Residue replacements in a nanobody against a UPF0235 protein

The target was the gammaproteobacterial UPF0235 protein SAMN05421760_101452: MSFYQWRGDVLTLSCHIQPKSSRNEIVGLYDDSVKIRITAPPVDGKANAHLIKILAKLFGVSKSAVTITSGESGRKKVVRIEDPGKLPELLNIERT

The starting binder was a 126-residue nanobody, numbered sequentially along the chain: EVQLLESGGGLVQAGDSLRLSCAASGRTSSIFAMGWFRQAPGKEREFVAAIESIFGNTYYADSVKGRFTISRDNAKNTVYLQMNSLKPEDTAIYYCAASKNFNIEYIRRPEEYNYWGQGTQVTVSS

Structure prediction before any mutation:
């Protein structure tokens, strides 16, 4: 199982989120997810908004191109990224 | 491949400051972390400090926190270790290292670093 999948130009990421951390960190790649620590608290959509901001910057897209499609209230989230402007080499994401 | 060139070591007195530099060349875009390890005679290599490339977060061994500062100049692909308030216990060979292992939980582990410099001697006399 992979932490990512392509459907056309849309990248889907499986993420495991640890909110309320002392700082933002991408912890590492796991078989089925990327683990991410974020500083935002897990309340009032703040964690989700912060995650969207981080991923938009990382993949070189606007925040509107990043959507949480599953797991809005949980730690495990599925995120859509439309037409990424860049693919960070460290994530080893291969197109098609 | 990545090549690492250290500089800045030397002999200083306790309480002095010293700045180490490590210039990276080659295929540096795959590097997740760069850092410093040290090895005193008769001791195992120990973690000193590291900086990661995603957010620029820094990590320190407890023994150097508040005295040492790691920083990075992305334009020069160079990492620095500013060492203040040096103690005789800081005497060691200091090695620059770089890791492609994308997992922050391994950032303090020398066995997870792929590239190493030759080392530079730092000697702190009392």

The site comprised a target loop (R23, N24), the following strand (E25 to L29), nearby R37, and helical residues I54, L58 and E89 to L91. The binder's CDR1 met target E89 and L90, CDR2 reached from the loop to the helices, and CDR3 lay along the strand. All structures and effects of sequence changes came from computation rather than measurement. Each design was built from, and compared with, the best so far, called the template.

With I104V in CDR3, the binder's predicted hold on the target loosened. The isoleucine had rested against target E25 and V27, with a backbone hydrogen bond to V27. The valine design could not be placed reliably, so its contacts offered no explanation.

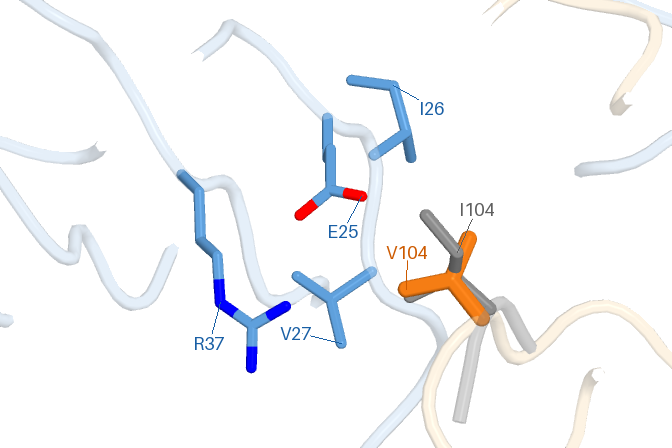
I104V beside target E25, I26, V27 and R37, with the old side chain gray, the new one orange and target residues blue. Here and below, any dashes link polar atoms that lie close in one sampled model; the text counts only contacts that most of the models share.

Together, S53W and I54V in CDR2 were computed to reduce affinity. Serine had grazed target L90, whereas tryptophan found no lasting partner. Valine kept L90 but no longer reached target I26, suggesting a cost to shortening this side chain, though either replacement could have been responsible.

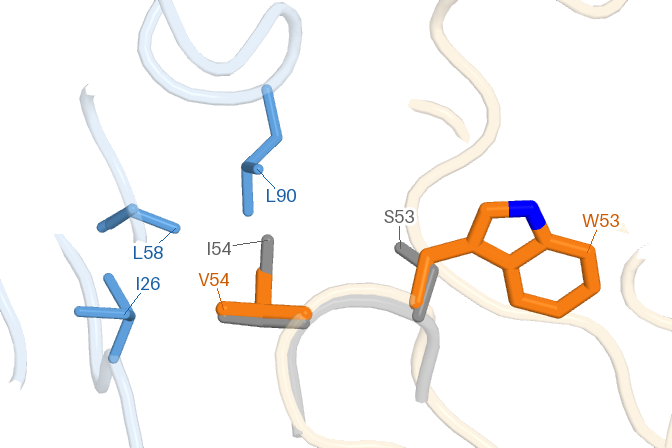
S53W and I54V with target I26, L58 and L90.

With I54L and Y59H, the modelled binder held the target much less firmly. Its I54 had contacted target I26 and L90, while Y59 lay against R23 and hydrogen-bonded to E25. Both a nonpolar and a polar contact were at stake, but no trustworthy pose emerged to show which suffered.

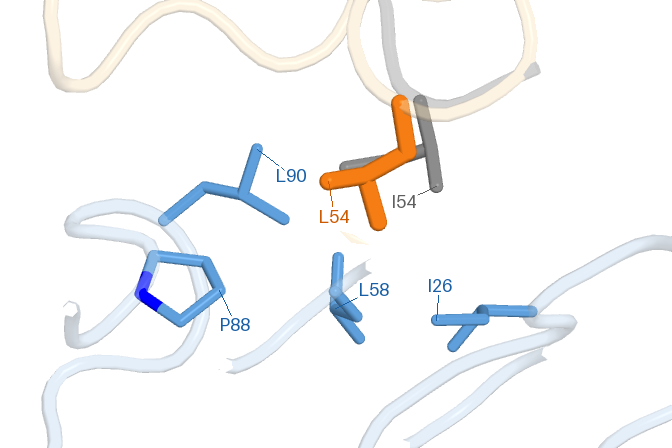
I54L with target I26, L58, P88 and L90.

With I31V and F32Y in CDR1, the predicted hold tightened, and both entered the template. Position 31 only brushed target L90 before and after. Tyrosine preserved the ring's packing on L90 and added a hydrogen bond to the target's I26 backbone. Its hydroxyl was a plausible source of the gain, although F32Y was never tried alone.

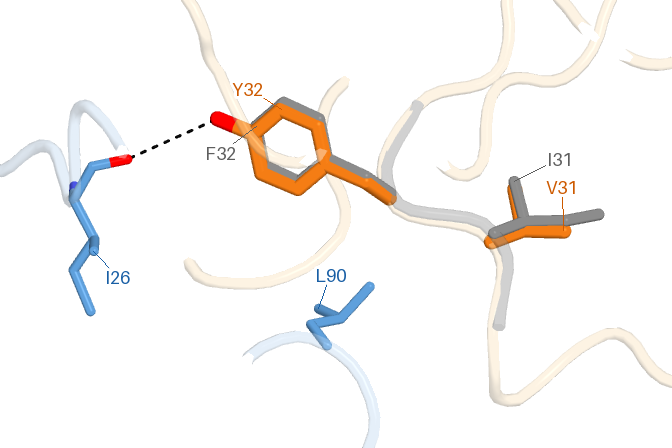
I31V and F32Y with target I26 and L90.

The pair S29R and E105Q was an affinity-reducing change in the prediction. Arginine lost serine's hydrogen bond to target E89. Glutamine kept the contacts with target V27 and Y30 but, being neutral, gave up the salt bridge that E105 made with R37 in this template. Either loss could have mattered.

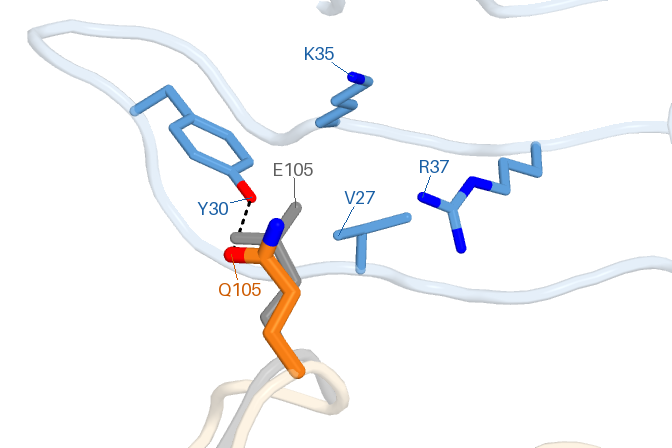
E105Q with target V27, Y30, K35 and R37.

Carrying S30T and Y59E, the binder was expected to hold less firmly. Threonine settled against target E89, and glutamate formed a salt bridge with target R23. That apparently did not repay the loss of tyrosine's packing and its hydrogen bond to target E25, which might also have repelled the new acid.

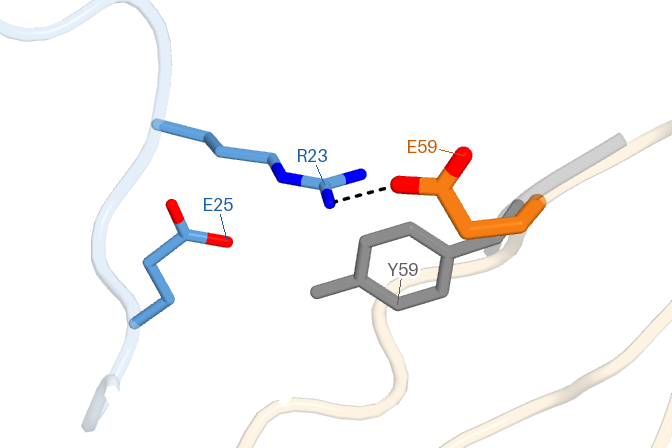
Y59E with target R23 and E25.

With F102L in CDR3, the computed grip tightened, and leucine was carried forward. Phenylalanine had touched target I26, G28, L29, L90 and L91, whereas leucine kept I26, G28 and L90. The narrower footprint did not explain the gain; perhaps leucine fitted this nonpolar patch with less strain.

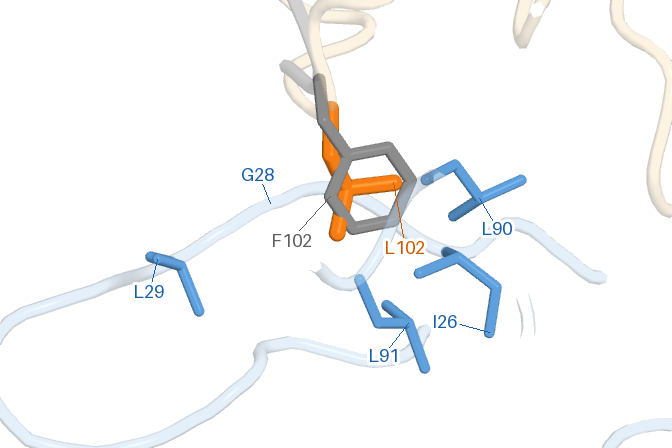
F102L with target I26, G28, L29, L90 and L91.

Next door, N103V sharply reduced predicted affinity. Asparagine had only skimmed target V27 and G28, and valine leaned on Y30 instead. Meanwhile binder L102 lost target I26 and L90, and binder S29 lost its bond to E89. The beta-branched residue may have reshaped CDR3, showing how a lightly engaged position could matter through other residues.

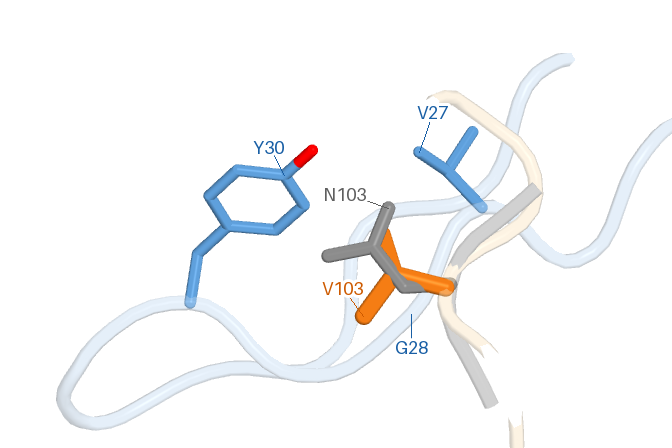
N103V with target V27, G28 and Y30.

With Y32L and N57H, the binder was predicted to hold far less firmly. Leucine lacked the hydroxyl that could reach the target's I26 backbone, and histidine displaced an asparagine that had lain against target R23 and bonded to the N24 backbone. The new complex was too uncertain to apportion blame.

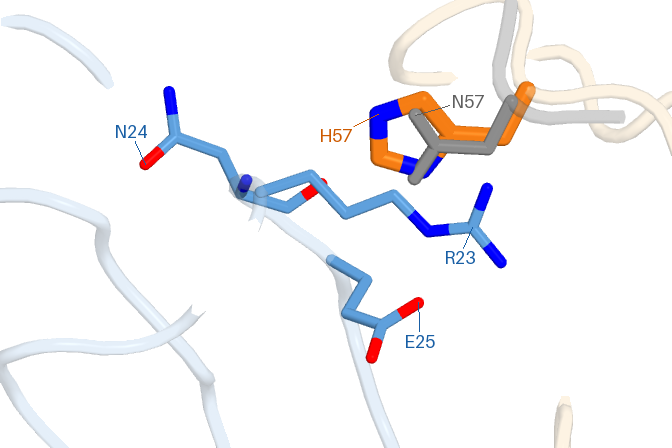
N57H with target R23, N24 and E25.

With F55L and L102I, the modelled hold weakened. Leucine at 55 kept target N24, E25 and I26 but fell short of the target's I54. Isoleucine at 102 kept target L90 and traded I26 and G28 for L29, while binder R27 lost a salt bridge to target E89. Both reach and branching may have counted.

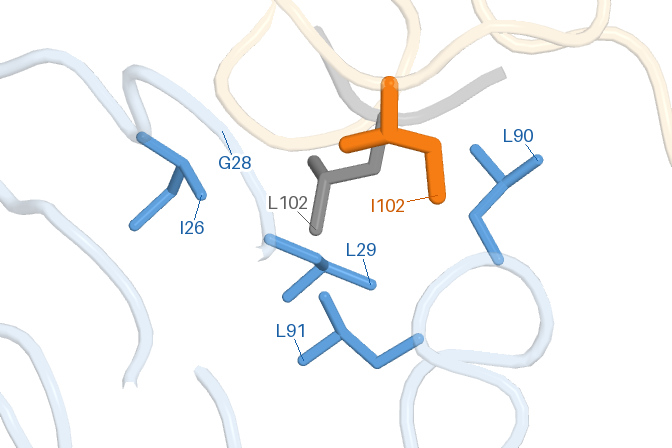
L102I with target I26, G28, L29, L90 and L91.

Combining S30T with I54L lowered computed affinity. Position 30 still rested on target E89, and position 54 on target I26 and L90, so the contacts left this result unexplained.

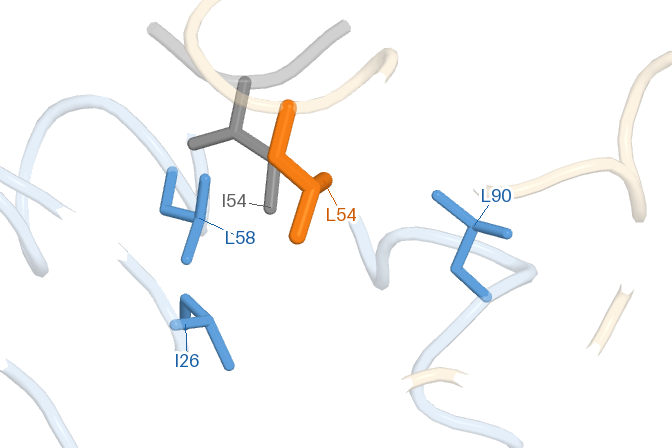
I54L with target I26, L58 and L90.

With I104V, now on the updated template, the modelled binder held about as firmly, and the template stayed. Valine reproduced the packing on target E25 and V27 and the backbone bond to V27. Since the same replacement had hurt the starting design, its effect seemed to depend on the surrounding sequence.

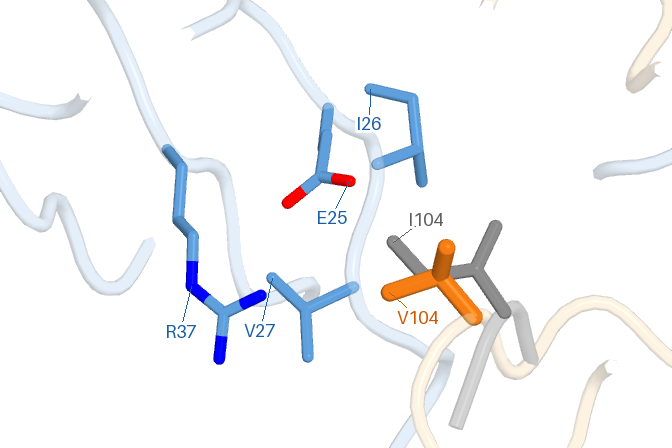
I104V with target E25, I26, V27 and R37.

When S99L accompanied I104V, the predicted hold tightened, and both were kept. Neither residue at 99 made steady contact with the target, position 104 retained its partners, and binder E105 slipped off target V27. As valine alone had been about neutral, the comparison pointed to L99, possibly through an effect on the shape of CDR3.

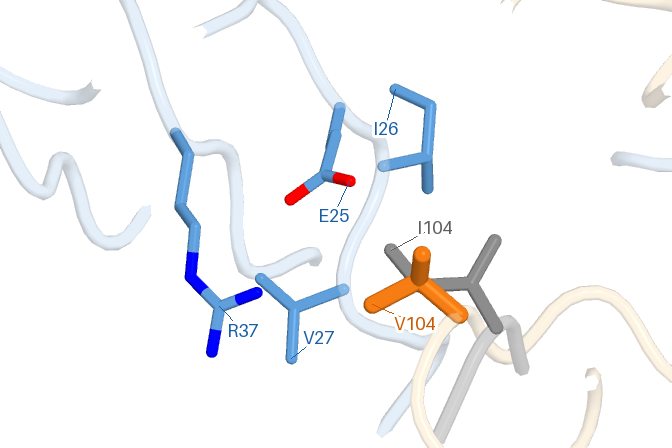
I104V near target E25, I26, V27 and R37.

The design with S30Y and N57L was computed to lose a great deal of affinity. Position 30 remained at the fringe of target E89 and L90. Leucine at 57 touched target R23 and E25, but its side chain could not replace asparagine's hydrogen bond to the N24 backbone, a likely cost. Binder R27 also lost its salt bridge to target E89, and L102 its contact with target L29.

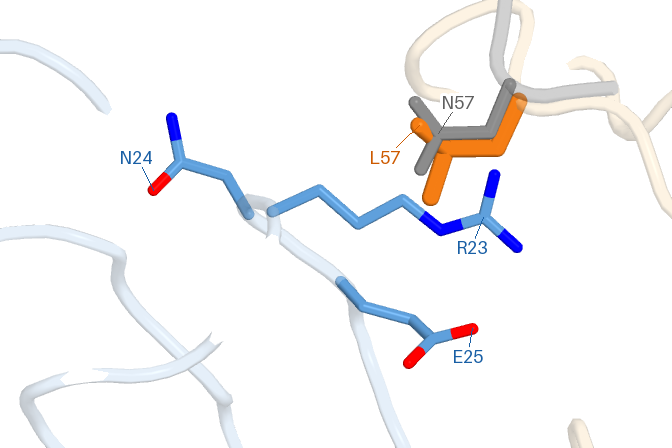
N57L with target R23, N24 and E25.

With I54F and V104W, the binder held more firmly in the prediction, and this became the template. Phenylalanine kept target I26 and L90 and extended to L58. Tryptophan retained valine's contacts, added a hydrogen bond to target E25 and lay against R37, as suits an indole with an NH donor and a broad aromatic face. Binder Y32 also regained its bond to the target's I26 backbone, which had lapsed. Either larger ring could have supplied the benefit.

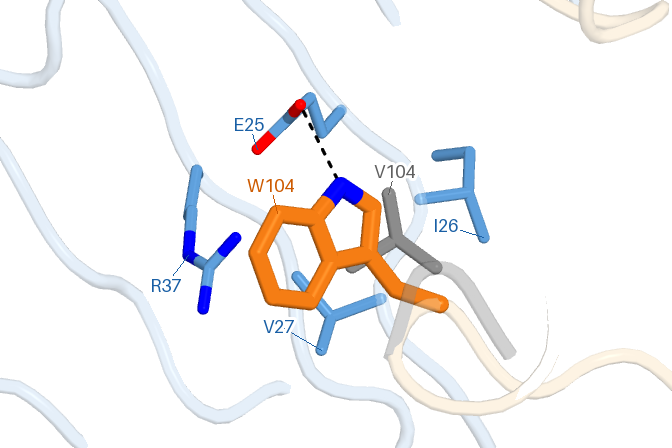
V104W with target E25, I26, V27 and R37.

With V31I and F54L, the computed hold loosened greatly. Position 31 still only grazed target L90, while leucine at 54 lost target L58. Binder Y32 lost its backbone partner and W104 came away from target E25, suggesting that the phenylalanine ring had helped seat the wider interface.

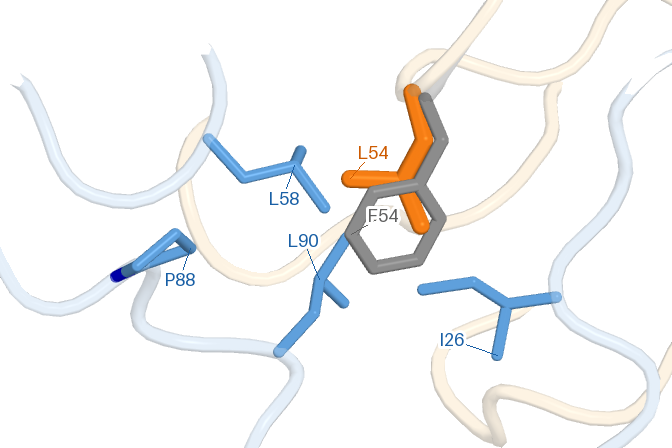
F54L with target I26, L58, P88 and L90.

Pairing F55I with Y59R was a strongly affinity-reducing change in the model, and left no dependable structure. F55 had spanned target N24, E25, I26 and I54, and Y59 had engaged R23 and E25. Removing both rings, and bringing a positive charge near target R23, were possible causes.

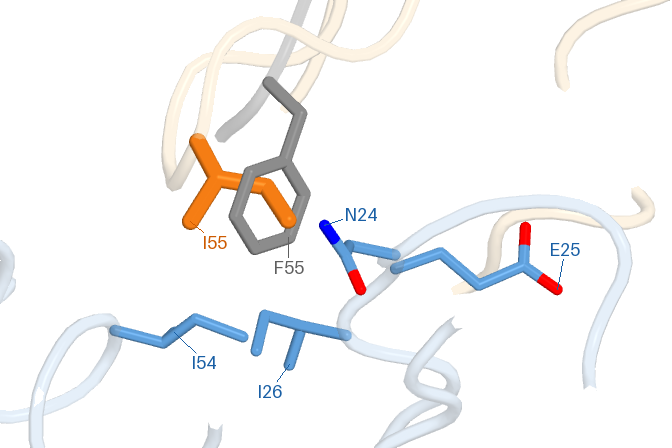
F55I with target N24, E25, I26 and I54.

With N57R and L102H, the binder was expected to hold much less firmly, and its placement was unresolved. Arginine may have been too long to copy asparagine's bond to the target's N24 backbone, and histidine too polar for leucine's place against target I26 and L29.

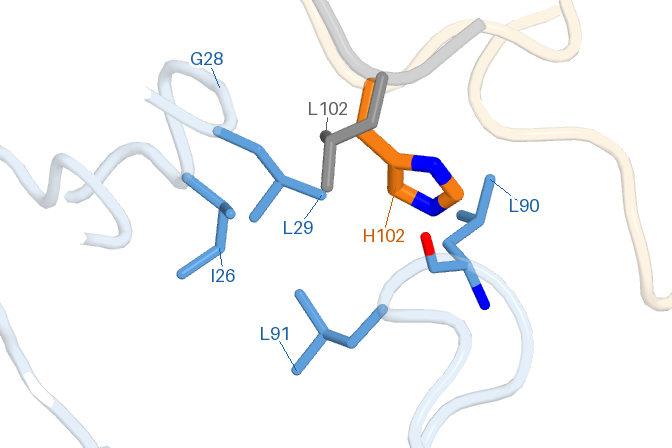
L102H, laid onto the earlier design's pose, with target I26, G28, L29, L90 and L91.

The best design carried I31V, F32Y, I54F, S99L, F102L and I104W relative to the start, and was predicted to bind far better, with a confidently modelled interface: EVQLLESGGGLVQAGDSLRLSCAASGRTSSVYAMGWFRQAPGKEREFVAAIESFFGNTYYADSVKGRFTISRDNAKNTVYLQMNSLKPEDTAIYYCAALKNLNWEYIRRPEEYNYWGQGTQVTVSS

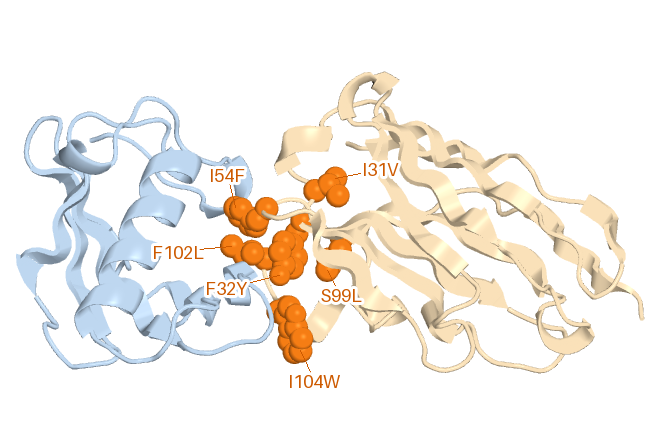
The final complex, with the target pale blue, the binder pale orange and side chains that differ from the start as orange spheres.

Overall, the predictions favored a binder that covered the target's nonpolar patch around I26 and hydrogen-bonded to the neighboring backbone. The cover came from phenylalanine at binder position 54, reaching target L58 and L90, phenylalanine at 55, reaching target I54, and leucine at 102. Target backbone at N24, I26 and V27 was met by binder N57, Y32 and the main chain of 104, respectively. The target's charged R23, E25 and R37 suited aromatics that could also hydrogen-bond, namely binder Y59 and W104, while binder R27 and S29 engaged target E89.

The predictions also favored leucine at 99 and asparagine at 103, despite little or no direct contact. They argued against valine at 103 and, less certainly because these replacements came in pairs, against smaller aliphatic residues at 54 or 55, giving up asparagine at 57, and putting a charge at 59.